# Nanobody substitutions against a cupin type-2 domain-containing protein

Target, a cupin type-2 domain-containing protein: MKEFPKFMRSERNHINASQQNTKDIDGYYFEGNDGSQMAFWTSYADRDSKEQIHEFDEYTVCVEGEYVEIFNGVEHVLKPGEEVFVPKGTPHHGRVKAGTRTIHCFGGKRIDQ

Starting nanobody, numbered sequentially along its chain: QLQLVESGGGLVQPGGSLRLSCEASGFTVSSNIMGWYRQAPGKQRELVAFILSDDSTYYADSVKGRFTISRDNAKNTVYLQMNSLRPEDTAIYYCAKISRNPNSPFGDYDPYWGKGTPVTVSS

Here is the predicted structure of the unmutated complex.
Amino acid sequence: MKEFPKFMRSERNHINASQQNTKDIDGYYFEGNDGSQMAFWTSYADRDSKEQIHEFDEYTVCVEGEYVEIFNGVEHVLKPGEEVFVPKGTPHHGRVKAGTRTIHCFGGKRIDQ
Amino acid sequence: QLQLVESGGGLVQPGGSLRLSCEASGFTVSSNIMGWYRQAPGKQRELVAFILSDDSTYYADSVKGRFTISRDNAKNTVYLQMNSLRPEDTAIYYCAKISRNPNSPFGDYDPYWGKGTPVTVSS
């Protein structure tokens, strides 16, 4: 399993494990000048999420493994290199296989540290 | 401290209407995602409707066209107008401030709940 490059895993950008409400995920994030954010997650276990709702758009690309985004009654299965867009205000949930790495881009403040 | 107080529930015949109110204190409803959930006996709590800070709305398929969520920012209050009520709408209705999800793509959200107001739809 490949990991993200060292520069993307800076301690100052590390998402605290207690704020992720699990030990099964490790993540880092960057914030743009416009308040948009990009987060880089590695999942170490199979997981399902509960329904989520964001006040901003979300763009997700799978880098390795398998990520599933579920909304509007459709499962969007992402293999490496595949992408999905979730518009603002769209209820969605997901699941992930252990060993998956994803990049999530948010049109607003998703990570609040 | 945060507080949500629901009112307006009661007993109503099928086809009837009710308006639920949720008065908030300790935060501003206009700056948050606010929602209504319901829980029928023996079932899990389910999302009914929510309203974003920009007034965009969402409705569960089972209530679309019959229910309307709204808010009055001057009163710091959220409403659920329920029309054409059916027996399957019988539940305890909870106002919620929908909390930001944990800082993860798979974390669970944890809404802040009111105490609930019961709605019974029966002949």

All structures and binding effects here are computed predictions, and none is an experimental measurement.

## The CDR3 tip and its neighboring loops

What does P102R/N103G/S104G do in CDR3 of the starting nanobody?

Result: The mutant is predicted to bind more tightly and becomes the parent, the design on which further substitutions are made and judged. The glycines give up side-chain contacts with target Q19, Q20, I111 and D112, but backbone hydrogen bonds to target Q19 and R110 persist. Binder R102 only grazes the target, where proline rested against N21. A more flexible loop may settle better, though no single substitution can take the credit.

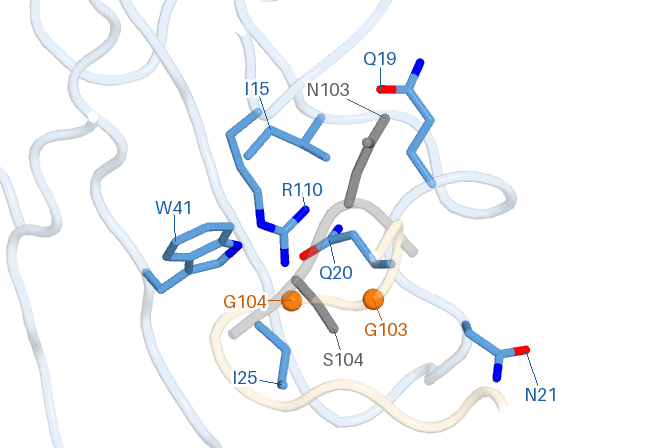
N103G and S104G near target Q19, Q20 and R110, with old side chains gray, new ones orange and target residues blue. Each close-up shows one of several predicted models, with close polar atoms joined by dashes; the discussion ignores those that don't recur across predictions.

How does I33G/S56E/R102P, with a substitution in each CDR, compare?

Result: Computed binding goes down, so the parent stays. Binder G33 lacks the side chain that lay against target I53 and E55, E56 finds no lasting partner, and P102 meets target H54 and R110. The nanobody shifts, and its F50 leaves target I53 and P91. Lost hydrophobic packing is a plausible cost.

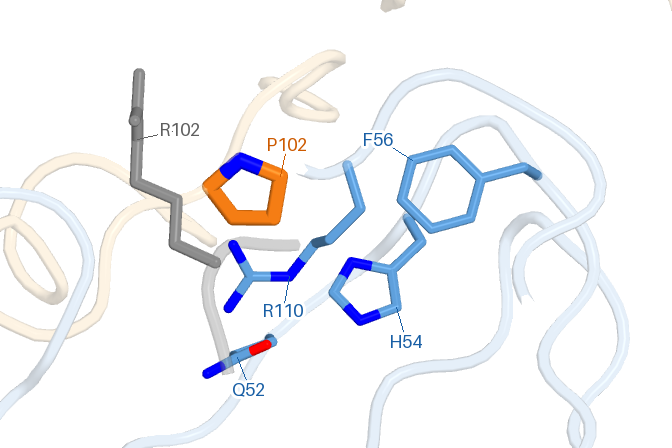
R102P near target H54 and R110, with the old binder laid onto the new pose.

What happens with I33V/F106Q?

Result: This mutant is predicted to bind far more weakly and cannot be placed reliably on the target. In the parent, F106 nestles among target S49, Y67, G94, R95 and V96. Polar glutamine probably replaces that ring poorly, although shortening binder I33 may also matter.

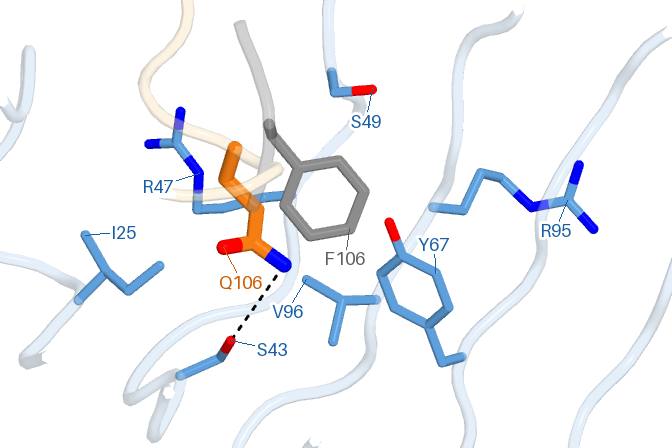
F106Q with target S49, Y67, R95 and V96.

How does Y58M/R100Y/G103L fare?

Result: Computed binding drops sharply, leaving no dependable bound structure. The parent's Y58 touches target G89, its R100 skims the surface, and its G103 backbone hydrogen-bonds to target Q19 and R110. Leucine might crowd that turn, but the three effects cannot be separated.

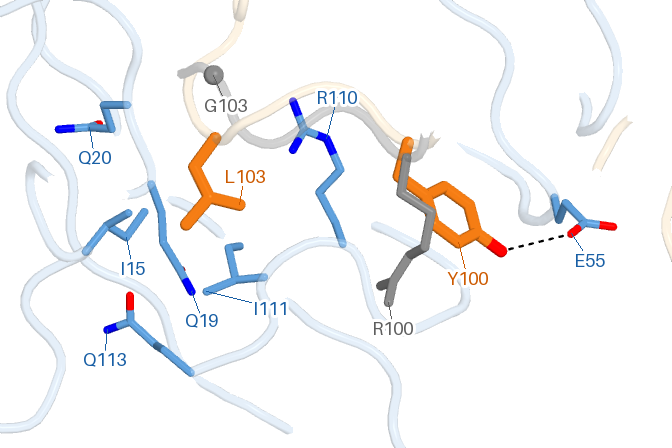
G103L and R100Y with target Q19, Q20, E55 and R110.

And G103K alone?

Result: Predicted binding is again much weaker, and the binding mode is uncertain. This time binder position 103 is responsible. A long, positive side chain may be hard to accommodate beside target Q19 and the likewise positive R110.

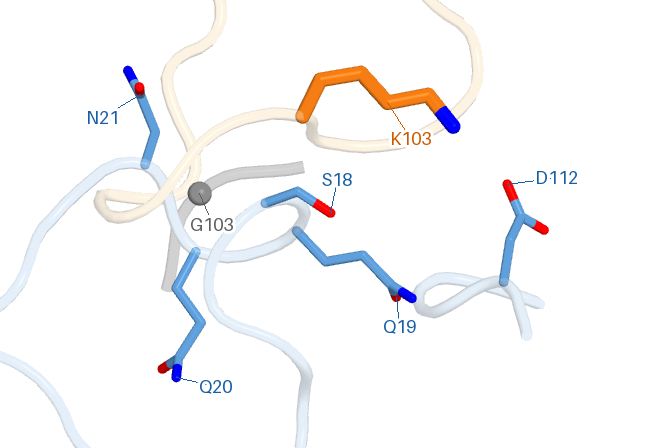
G103K near target S18, Q19, Q20 and D112, with the mutant laid onto the parent's pose.

## Charges and turns in CDR2 and CDR3

What does reversing a CDR3 charge with R100D do?

Result: Computed binding goes up, and D100 is carried forward. Binder R100 only brushed target R110, and aspartate has no stable contact, so direct contacts do not explain the gain. Less repulsion near target K109 and R110 is one possibility.

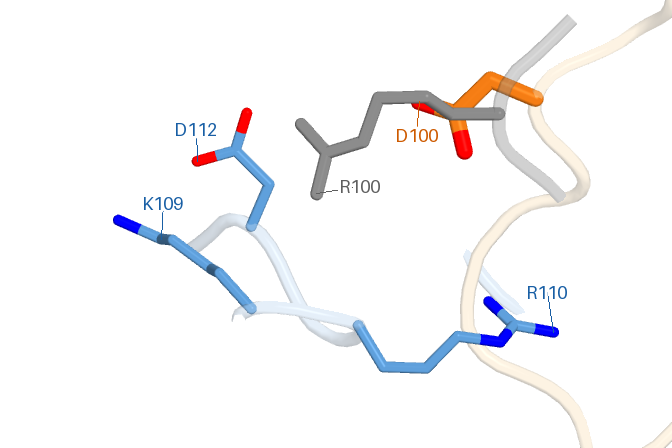
R100D with target K109, R110 and D112.

What about removing a CDR2 charge with D54N?

Result: The mutant is predicted to bind much more weakly. Binder D54 forms a salt bridge with target K88, which the similarly sized but neutral asparagine cannot keep. Binder L52 also loses its contact with that lysine, suggesting that the charge pair holds it in place for packing.

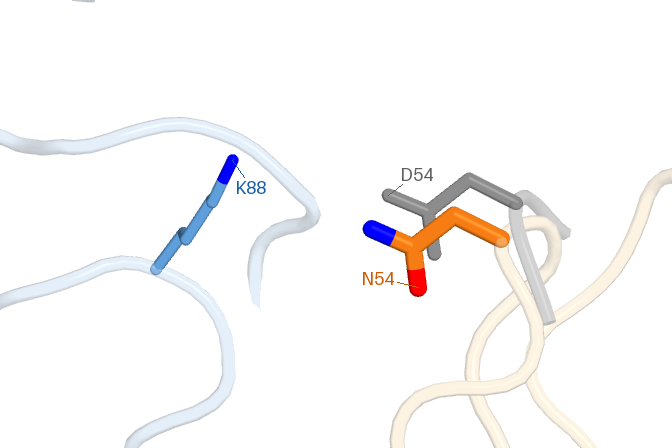
D54N beside target K88.

How does CDR3 respond to N101S/G104P/D110Y?

Result: Computed binding falls. Binder S101 keeps the backbone bond to target R110, while P104 trades its own for contact with target Q20, I25 and W41. Binder Y110 still touches target K50 but cannot form aspartate's salt bridge. Binder G107 also loses its backbone bonds to target S49 and K50, so the added packing seems not to repay the polar losses.

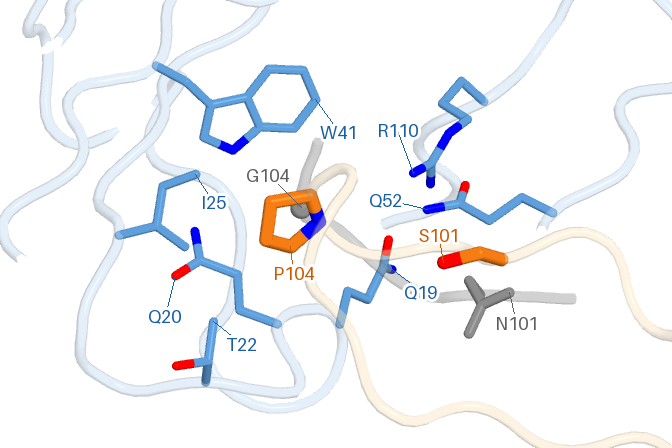
G104P and N101S with target Q20, I25, W41, Q52 and R110.

What does D54K do?

Result: Predicted binding is far weaker, and no trustworthy complex emerges. Lysine puts a positive charge where the parent pairs with target K88. Together with D54N, this points to a need for negative charge here.

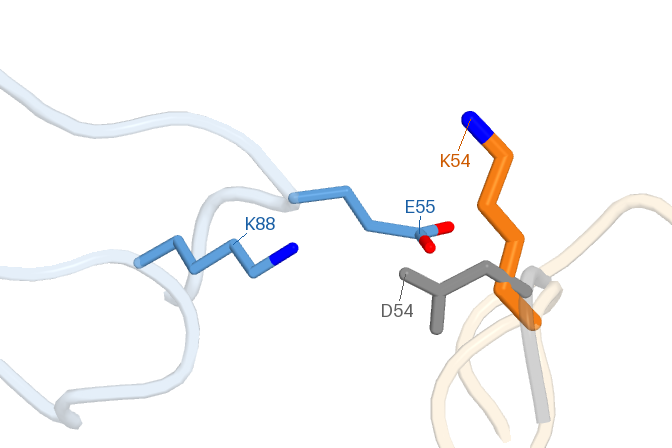
D54K with target E55 and K88.

What if both tip glycines gain side chains, as in G103E/G104I?

Result: The mutant is predicted to bind more weakly. Binder E103 contacts target Q19 and Q20, and binder I104 reaches target Q20 and W41. Farther along the loop, however, P105 leaves target I25, and G107 loses its bonds to target S49 and K50. Bulk at the tip appears to displace neighbors that were already well seated.

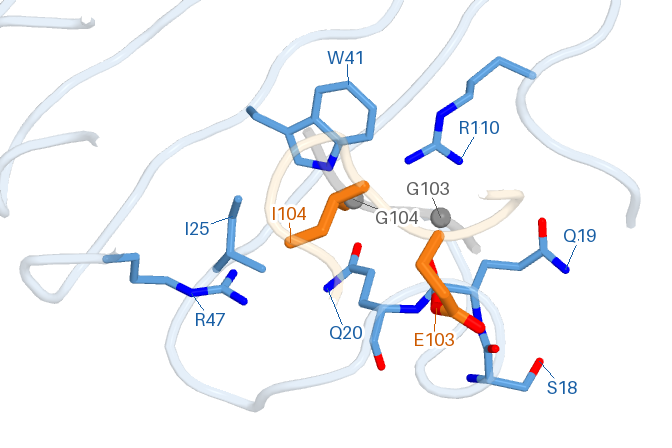
G103E and G104I with target Q19, Q20, I25, W41 and R110.

How does P105V compare with the parent?

Result: Computed binding goes down. The binder's proline lies against target I25 and W41, with a backbone bond to target Q52. Valine instead contacts target S49, Y67 and H104, while binder F106 loses target S49 and Y67. The rigid proline ring probably helps position its aromatic neighbor.

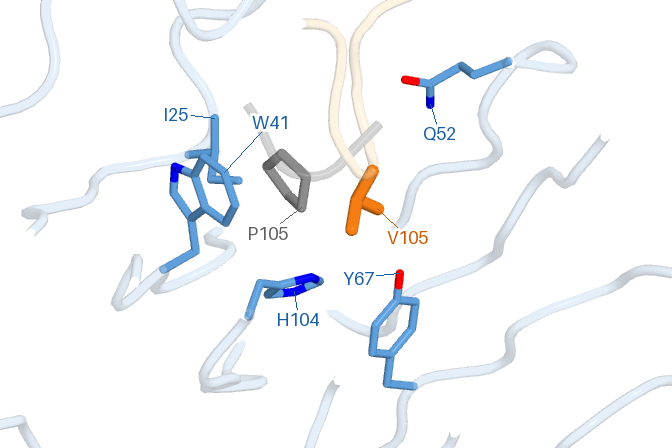
P105V among target I25, W41, Q52, Y67 and H104.

What comes of rearranging charges with D55G/S56D/D100R?

Result: Predicted binding is essentially unchanged, and the parent is kept. Binder position 55 has no consistent partner either way. Binder D56 gains a salt bridge to target K88 and binder R100 gains one to target E55, but binder D54 now sits close to the like-charged E55. These effects may cancel, especially as arginine alone fares worse than aspartate at position 100.

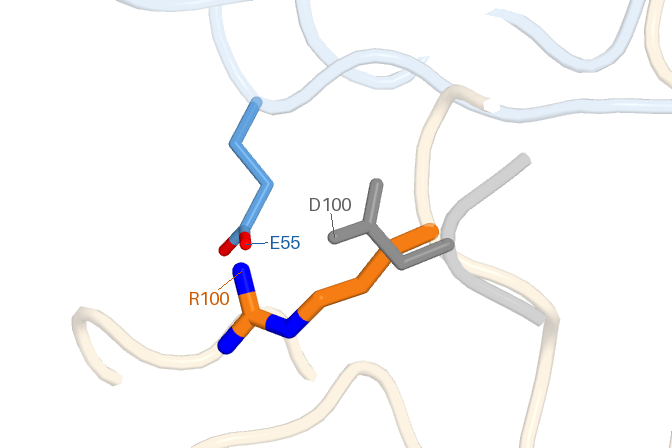
D100R beside target E55.

## Packing and hydrogen bonds around target I53, E55 and R110

What does F50V do in CDR2?

Result: The mutant is predicted to bind more weakly. The binder's phenylalanine spans target I53, G89 and P91, whereas valine reaches only I53. Binder L47 and L52 pick up target P91 and G89, respectively, but apparently cannot replace one broad ring over this nonpolar patch.

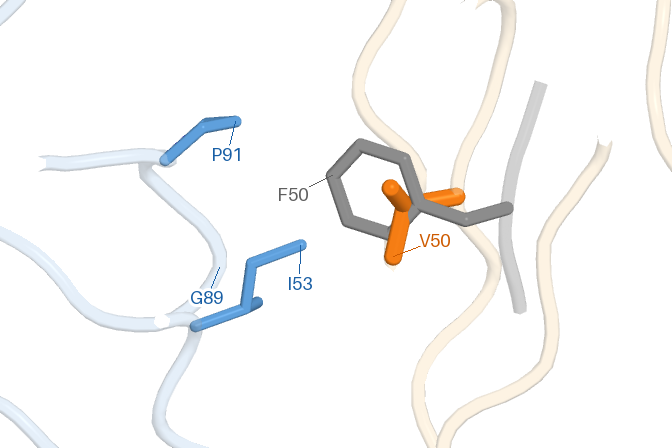
F50V with target I53, G89 and P91.

How does D54E/P105A/Y109R turn out?

Result: Computed binding falls steeply. Binder E54 keeps the salt bridge to target K88 but approaches the negative target E55. Binder A105 retains only target W41 among proline's partners, and binder R109 loses tyrosine's hydrogen bond to target N21. Any of these could contribute, and preserving the charge pair is not enough to offset them.

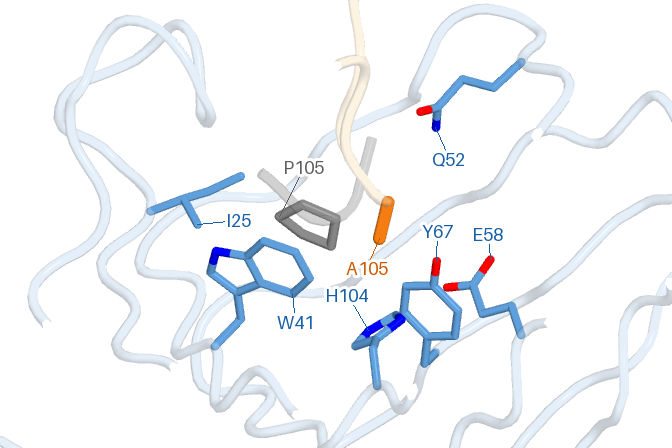
P105A with target I25, W41 and Q52.

What is the effect of S53T/I98Q/N101D?

Result: Predicted binding weakens. Binder T53 preserves the hydrogen bonds to target E55, and binder Q98 adds one to the backbone of target I53. In CDR3, however, D101, P105 and G107 lose backbone bonds to target R110, Q52 and S49, respectively. That loosening may outweigh the gain.

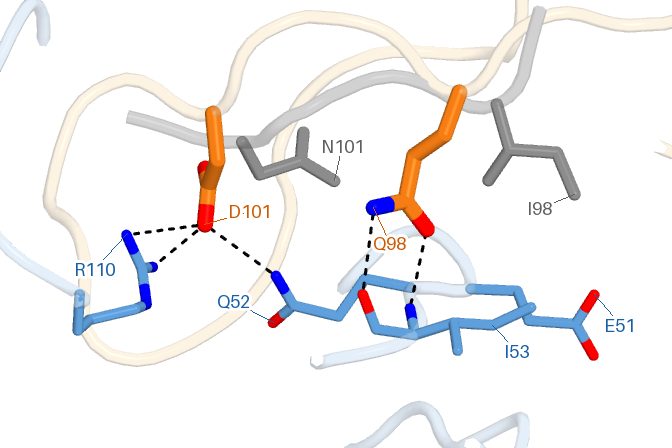
N101D and I98Q with target Q52, I53 and R110.

What happens with S99P/G103N?

Result: The mutant is predicted to bind more tightly and becomes the parent. Binder G103 made only glancing contacts in the previous parent. Asparagine, also the starting residue here, hydrogen-bonds through its backbone to target S18 and R110 and through its side chain to the backbone of target D112. Binder P99 has no persistent contact but may stiffen the loop, so either substitution could be helping.

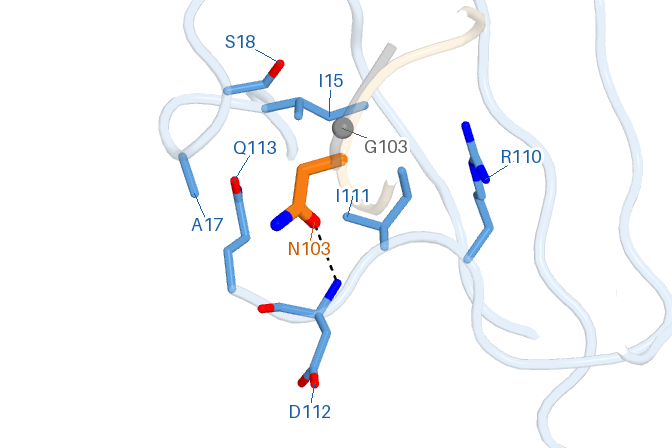
G103N with target S18, R110 and D112.

How does S53T/D54Y fare on this parent?

Result: Computed binding goes down sharply. Binder T53 again keeps its bonds to target E55, but binder Y54 cannot form the salt bridge with target K88, and binder L52 loses that lysine too. The resemblance to D54N suggests that the missing charge is the main cost.

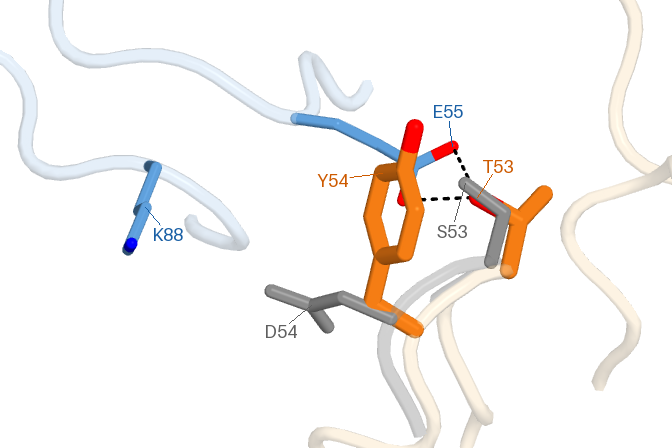
S53T and D54Y with target E55 and K88.

## The whole interface

The best design in the series is predicted to bind far more tightly than the start, with a confidently modelled interface. It carries S99P/R100D/P102R/S104G, with position 103 back at asparagine.

Its sequence: QLQLVESGGGLVQPGGSLRLSCEASGFTVSSNIMGWYRQAPGKQRELVAFILSDDSTYYADSVKGRFTISRDNAKNTVYLQMNSLRPEDTAIYYCAKIPDNRNGPFGDYDPYWGKGTPVTVSS

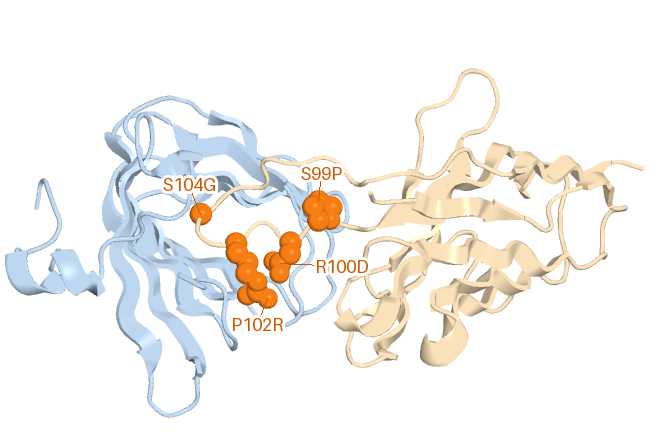
The final complex, with the target pale blue, the binder pale orange and side chains that differ from the start as orange spheres.

In CDR2, the predictions favor aspartate at binder position 54 facing target K88, a small hydroxyl side chain at 53 for target E55, and an aromatic ring at 50 across target I53, G89 and P91. Binder I33, L52 and I98 add nonpolar packing nearby, though none is tested alone.

In CDR3, they favor proline at 105 against target I25 and W41, and aspartate over arginine at 100. Combined substitutions also support binder F106 beside target Y67 and V96, glycine at 104, asparagine at 103 together with P99, and binder D110 paired with target K50.

The predictions argue against a neutral or positive residue at binder position 54, lysine at 103, and valine at 50 or 105. They also disfavor added bulk at the CDR3 tip when it costs binder G107 its backbone bonds to target S49 and K50, even if the new side chains make contacts of their own.